Side-chain preferences of a minibinder against an HhH-GPD domain protein

The chosen site on the HhH-GPD domain-containing protein from Planctomycetota poses a problem of mixed chemistry. Much of it is positively charged, with arginine and lysine side chains on both helices and loops, while the rest consists largely of small polar residues, glycines and a few leucines. A binder has to pair with charges that are already well solvated by water and also fit against a surface with few large hydrophobic groups.

Target sequence: MSVGPHTLRPERKIAPVLEALDERYGGKKRRDRAEPLAVLIRGVLSQNTSDVNSGRAYDSLREKFATWEDLAGAAPKDIAGAIRSGGLADQKAATIKCILDWLSSRDGYSLDFLRQLDSEEVEARLTAIKGVGVKTARLVLLFGFGRPVFVVDTHVLRVSKRLGLIPARCTREKAHVLLDDLVPDERKYSGHLNMIEHGRRTCLARSPDCPGCPVRRWCLYVRGTFE

Starting design: DPFEEYLGDEDIDQEQLKNYRQAWLDFLEQGDPQGALDMLEIAYDSQDGYTPKQAKMRKFLDKAIDATEALVKEAAAQ

Backbone model:
């Protein structure tokens, strides 16, 4: 049994991994926070599809429904028609309608009333909406409210499992808890973005580019100890 | 159509399969095989457990991704 950087416990592995990712993909700094409701809608559209697909769907949606009031008044079939290019349009349209109906009793369509709640309460309220999961709720917290929460998508999950930052058989729900505790608050924004970029460019789901991987020295998958 | 062999197969999640197939067809009808490929790669990653149904879905998705990569290559050559 060889000893080396790949055998480090996650707590000792996380900092050098994040530093290497920052070096390869650039350190990301938070500039402006996005509108929280826009983040929530984008998060719904991002389900089971790529950033390119969901981005086109969002642009089409906002071209057709320029205000949240216009969107809230739209029939579900018209919403689905506007987002068809993103895939799973009927399911996503139903979720969007649920969100806007949930907000309909408030002055203006806004998530600002959530700002005074702690992150656990915000997550609980958002995930109570059918079709809104933990990932989408945490996107709102991270990008909309500027809260230091770590978001786990499919790329983050794959990369963190392969590196041994979390157990190989970890559920997505448990991964959110473990990685949120593991990643330092000040690195959560850049770490999230760079793990996604790493998963898209290098640590591919199929045929990962391990020879070109900037974090291979810490990786259980490369050493054949990944289970 | 790489999905047809698996339609009706109770050893694979039929609701997921049909949703992926509909999205795949929608992307191809729009002339966007890259969008279809991107969706299938996300679907592959979403099979993050070790059940027999997920294992079979991953095996199917491997084939569907390979077929769709060929379509992307063909579109790029035009």

The starting design is a minibinder of 78 residues that meets the target with three helices and the loops between them. Each candidate carries one or more mutations and is compared with the working design, the best one found up to that point. All structures, and all gains, losses and ties described here, are estimates from computation and not measurements.

The first candidate changes F to E at position 27, in the binder's first helix, where the phenylalanine rests against target N53 and S85. Predicted affinity is far lower. The model finds no reliable placement for this variant, so its contacts are unknown. A carboxylate probably cannot replace the broad face of the ring, and it is costly to strip of water, even at a generally basic site.

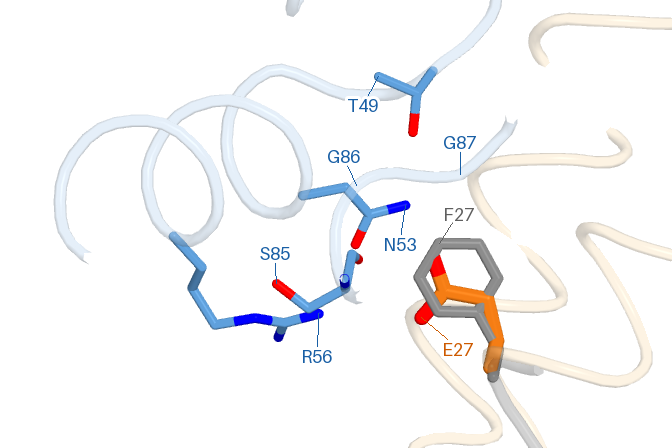
F to E at position 27, laid onto the earlier design's pose near N53, R56 and S85, with the old side chain in gray, the new one in orange and target residues in blue. Only one of the repeated predictions is pictured each time, with dashes for its possible hydrogen bonds; the text goes by what most predictions agree on, which may be fewer bonds.

The next candidate combines M to R at position 39, in the second helix, with D to E at position 66, in the third. The methionine only grazes target N48, T49 and N53, and the aspartate forms a salt bridge with target R206. By the model, this variant is less likely to bind, and its position on the target is uncertain. Arginine brings positive charge toward a basic protein, while the longer glutamate may alter the salt bridge geometry. Either could be responsible.

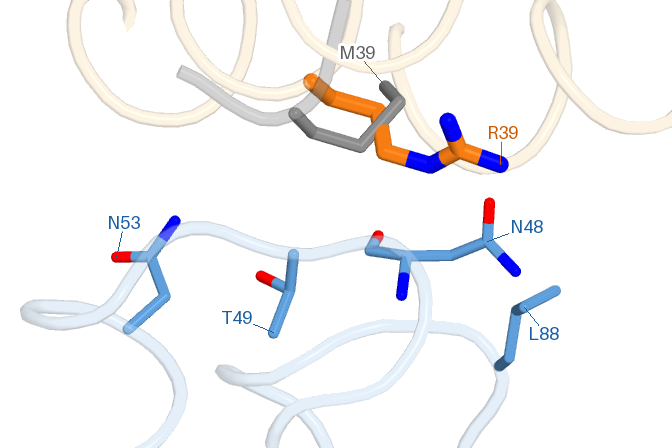
M to R at position 39, with target N48, T49, N53 and L88.

Another candidate changes G to Q at position 35, in the second helix, where the glycine backbone hydrogen bonds to target N53. Predicted affinity falls, and no dependable complex emerges. Glutamine has the same backbone groups, so the likely difficulty is that its side chain occupies space needed for the helix to approach the target.

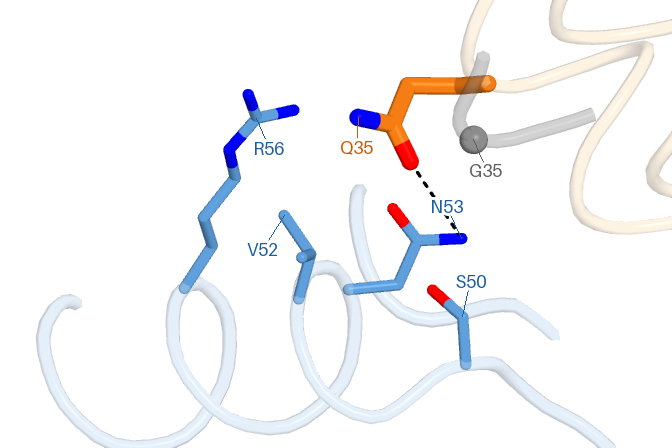
G to Q at position 35, with target S50, V52, N53 and R56.

D to G at position 32 is then paired with G to S at position 35. The aspartate, in a binder loop, makes a salt bridge with target R56, and the glycine supplies the backbone bond to N53. The pair is less likely to bind, by the model, which leaves the binding mode unresolved. Loss of the charge pair and crowding by even a small serine are both plausible causes.

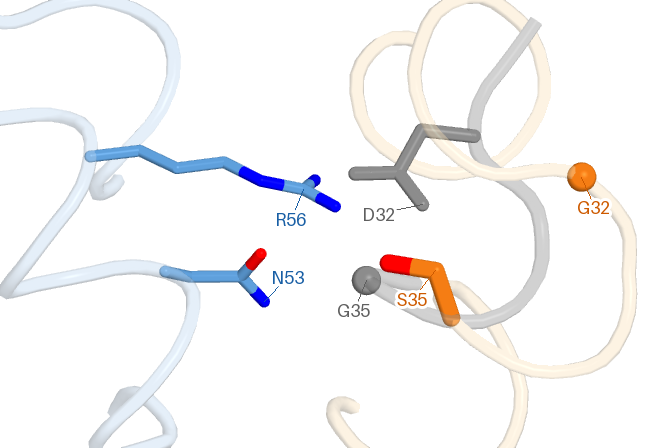
D to G at position 32 and G to S at position 35, with target N53 and R56.

Two mutations in the first helix follow, N to G at position 19 and Q to G at position 30. The asparagine lies against target L88 and the glutamine against target S85. Predicted affinity is lower, with no well-defined pose. Glycine removes both side chains and also favors helix formation poorly, so the loss may reflect the binder's fold as much as its interface.

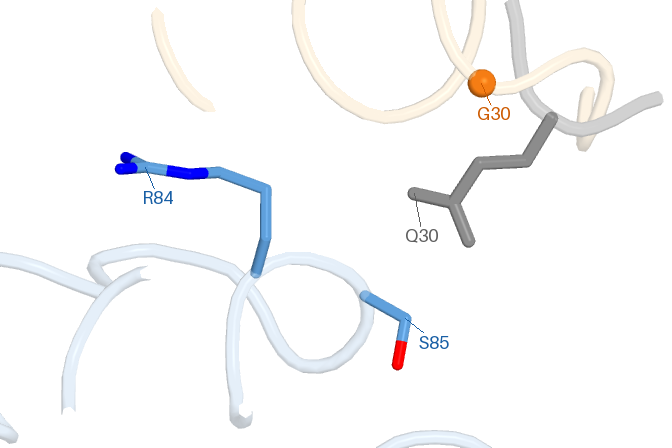
Q to G at position 30, with target R84 and S85.

The next candidate carries A to K at position 23, in the first helix, and Y to R at position 44, in the second. The alanine makes marginal contact with target G87, and the tyrosine leans on target A205 and R206. The model makes this variant much less likely to bind and cannot place it securely. Arginine in place of a ring beside R206 probably exchanges packing for repulsion, but the added lysine may also be too bulky or too positive.

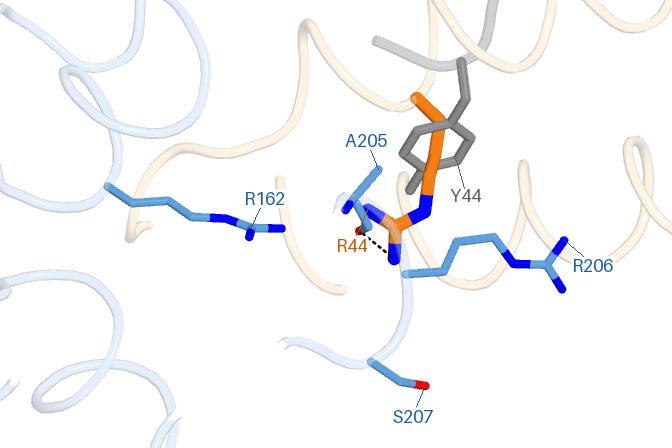
Y to R at position 44, with target R162, A205, R206 and S207.

G to K at position 35 is tested together with I to S at position 42. Both lie in the second helix, the glycine bonded through its backbone to target N53 and the isoleucine seated against target N48 and T49. Predicted affinity drops, and the docking is unreliable. Lysine may crowd the approach to N53, while serine gives up most of the isoleucine's nonpolar surface. The two effects cannot be separated.

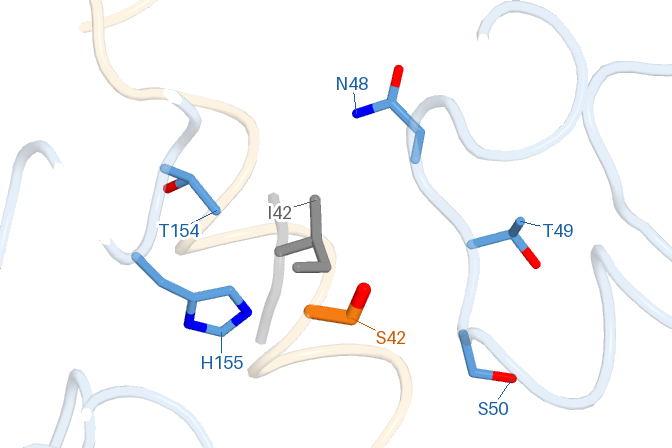
I to S at position 42, with target N48, T49, S50 and T154.

A further candidate makes two conservative mutations, D to N at position 26 and F to Y at position 27. The aspartate brushes target R84, and the phenylalanine covers target N53 and S85. By the model, binding becomes less likely, and no trustworthy structure of the complex results. The amide removes a negative charge near an arginine, and the tyrosine adds a hydroxyl for which there may be no room or partner.

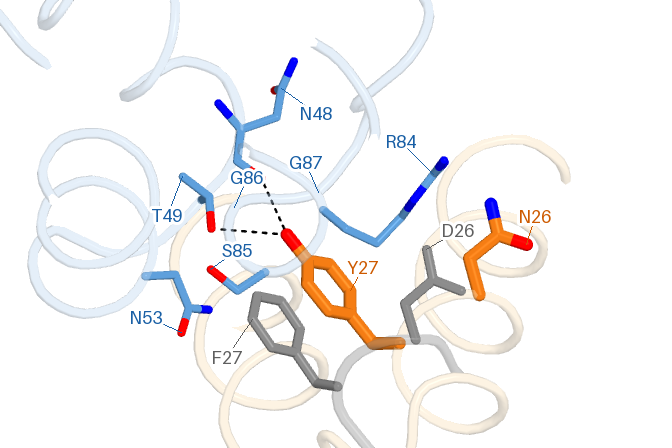
D to N at position 26 and F to Y at position 27, with target N53, R84, S85 and G86.

G to L at position 35 puts a hydrophobic side chain where the glycine backbone meets target N53. Predicted affinity is lower, again without a settled pose. Polar glutamine and nonpolar leucine are each unfavorable alone, and the candidates containing serine or lysine also lose ground. This pattern suggests that the position is limited by space rather than polarity.

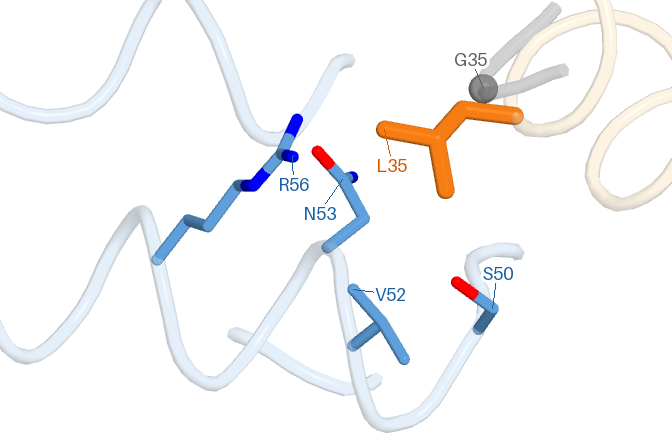
G to L at position 35, with target S50, V52, N53 and R56.

The next candidate joins F to Y at position 27 with M to L at position 39. The phenylalanine contacts target N53 and S85, while the methionine just reaches target N48, T49 and N53. The variant is less likely to bind, by the model, and its contacts cannot be read reliably. Both candidates with tyrosine at 27 fare worse, which casts suspicion on the hydroxyl, but neither isolates it. The shorter, branched leucine could also fit poorly.

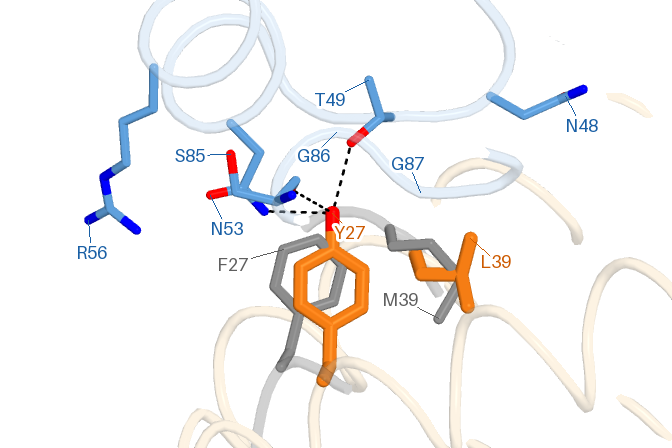
F to Y at position 27 and M to L at position 39, with target N48, T49, N53 and S85.

Y to F at position 50 removes the hydroxyl from a binder loop residue that lies along target R169. Predicted affinity is essentially unchanged, and the starting design remains the working design. The phenylalanine keeps the contact with R169, and binder D45 now packs against its salt bridge partner, target R158. The hydroxyl appears to contribute little here.

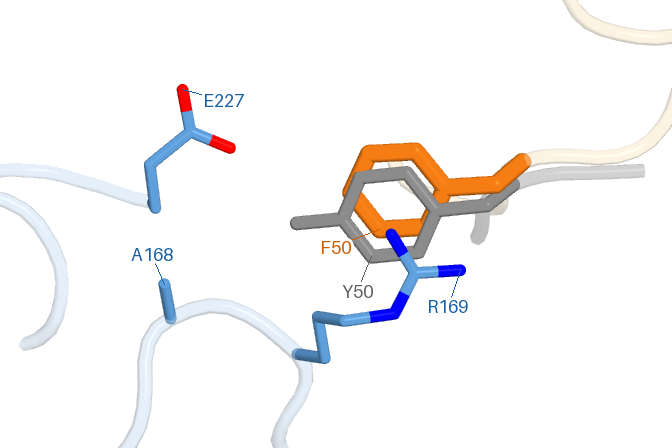
Y to F at position 50, with target A168, R169 and E227.

E to L at position 69 replaces a glutamate in the third helix that has only a glancing contact with target R206. By the model, the variant is about as likely to bind as the working design, and the mutation is not kept. The leucine has no persistent contact with the target. Elsewhere, binder N19 hydrogen bonds to target Q91, binder A23 meets target L88, and binder Q30 bonds to the backbone of target R84, with no net benefit. Position 69 seems peripheral in this design.

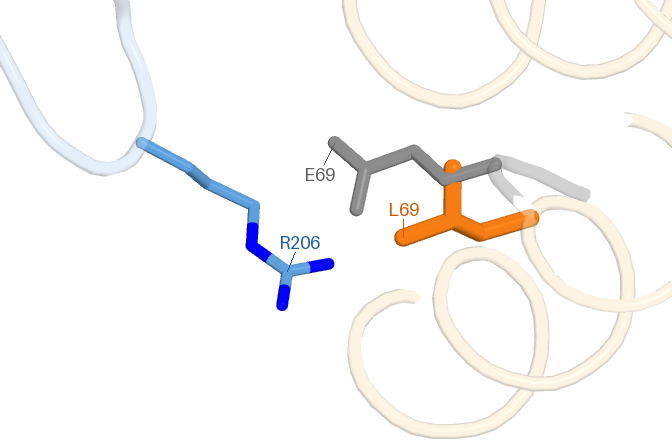
E to L at position 69, with target R206.

M to F at position 39 substitutes an aromatic ring for the methionine that skims target N48, T49 and N53. Predicted affinity is far higher, and this candidate becomes the working design. The phenylalanine sits against target N48, T49, G87 and L88. Binder N19 also gains a hydrogen bond to target Q91, and binder D45 packs against target R158, although both contacts appeared in neutral candidates as well. The likely source of the gain is a rigid, flat ring that spans two target loops and fills space the methionine left open. The candidates with arginine or leucine here showed no such benefit, though each carried a second mutation.

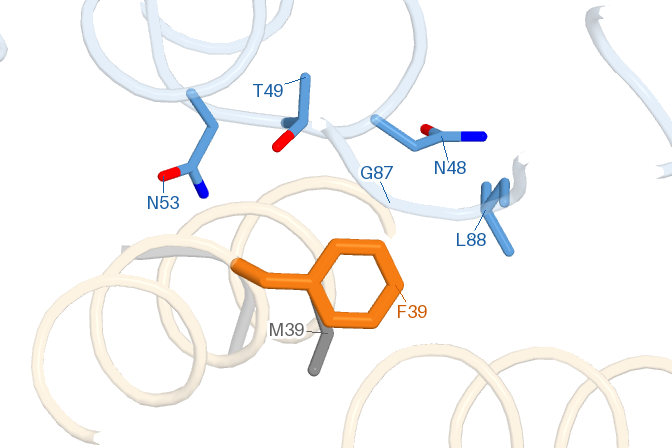
M to F at position 39, with target N48, T49, N53, G87 and L88.

With F39 in place, the next candidate adds Q to N at position 47 and Y to L at position 50, both in a binder loop. The glutamine has no lasting target contact, while the tyrosine in this design touches target R169 and hydrogen bonds to the backbone of target A168. The variant is more likely to bind, by the model, and both mutations are carried forward. N47 remains clear of the target, whereas L50 contacts target R169 and T171 and bonds to R169 through its backbone. Binder D48 trades its salt bridge with target R172 for one with K161 and leaves target L157, and binder D38 leaves target S50. A smaller nonpolar side chain may let the loop settle differently, but the asparagine could also influence its shape.

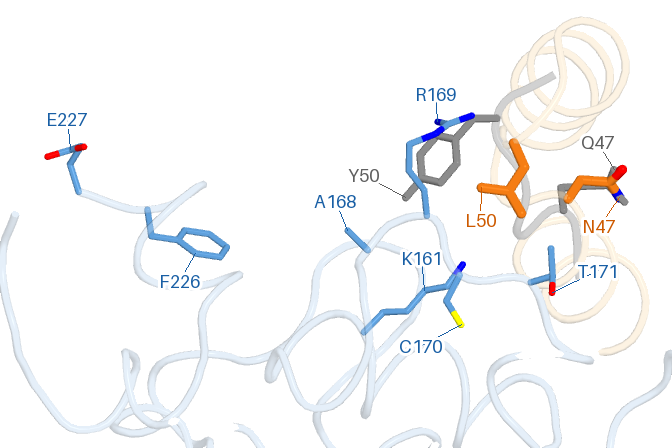
Q to N at position 47 and Y to L at position 50, with target K161, A168, R169 and T171.

Y to I at position 20, in the first helix, is then combined with I to V at position 65, in the third. The tyrosine makes no consistent contact with the target, and the isoleucine rests on target R206. Predicted affinity rises, and both mutations enter the working design. I20 is likewise out of contact, V65 still meets R206, and binder Q30 loses its contact with target S85. These contacts do not explain the gain, and neither mutation can be credited alone.

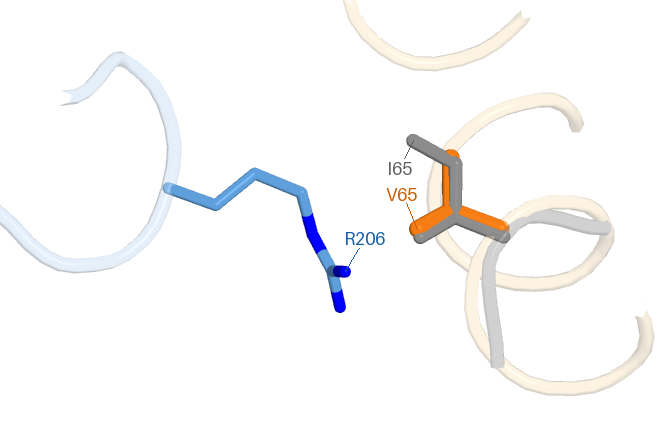
I to V at position 65, with target R206.

This working design is the best overall. It differs from the start at I20, F39, N47, L50 and V65, its predicted affinity is far higher, and its interface is modelled with confidence.

Final design: DPFEEYLGDEDIDQEQLKNIRQAWLDFLEQGDPQGALDFLEIAYDSNDGLTPKQAKMRKFLDKAVDATEALVKEAAAQ

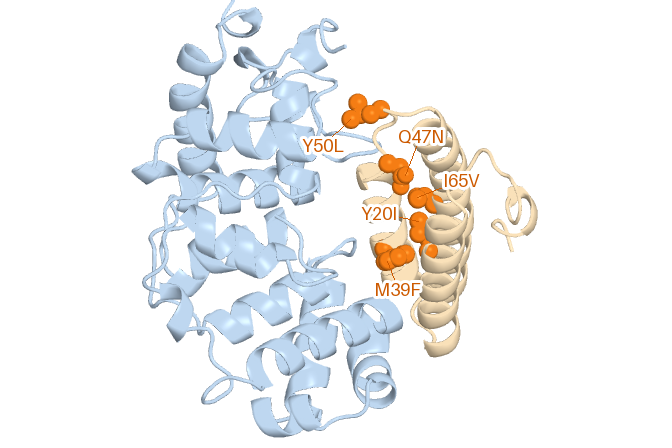
The final complex, with the target in pale blue, the binder in pale orange and the side chains that differ from the start as orange spheres.

The predictions favor a binder with nonpolar side chains over the target's uncharged surface and acidic ones facing its basic residues. The clearest preferences are for phenylalanine at binder position 39, against target T49, G87 and L88, phenylalanine at 27, against N53 and S85 to G87, and glycine at 35, whose backbone bonds to N53. With less direct evidence, they favor isoleucine at 42 near target N48 to S50, tyrosine at 44 and valine at 65 beside R206, and a nonpolar residue such as leucine at 50 along R169.

In the final model, binder E29 pairs with target R84, D32 with R56, D45 with R158 and D48 with K161, while D62, D66 and E69 gather around R206, although E69 was replaceable in the starting design. The amides of binder N19 and Q30 are placed to bond to target Q91 and the backbone of R84. The predictions argue against a side chain at position 35 and a carboxylate at 27. From combined mutations only, they also discourage tyrosine at 27, glycine in place of contacting side chains, and added lysine or arginine facing this already positive site.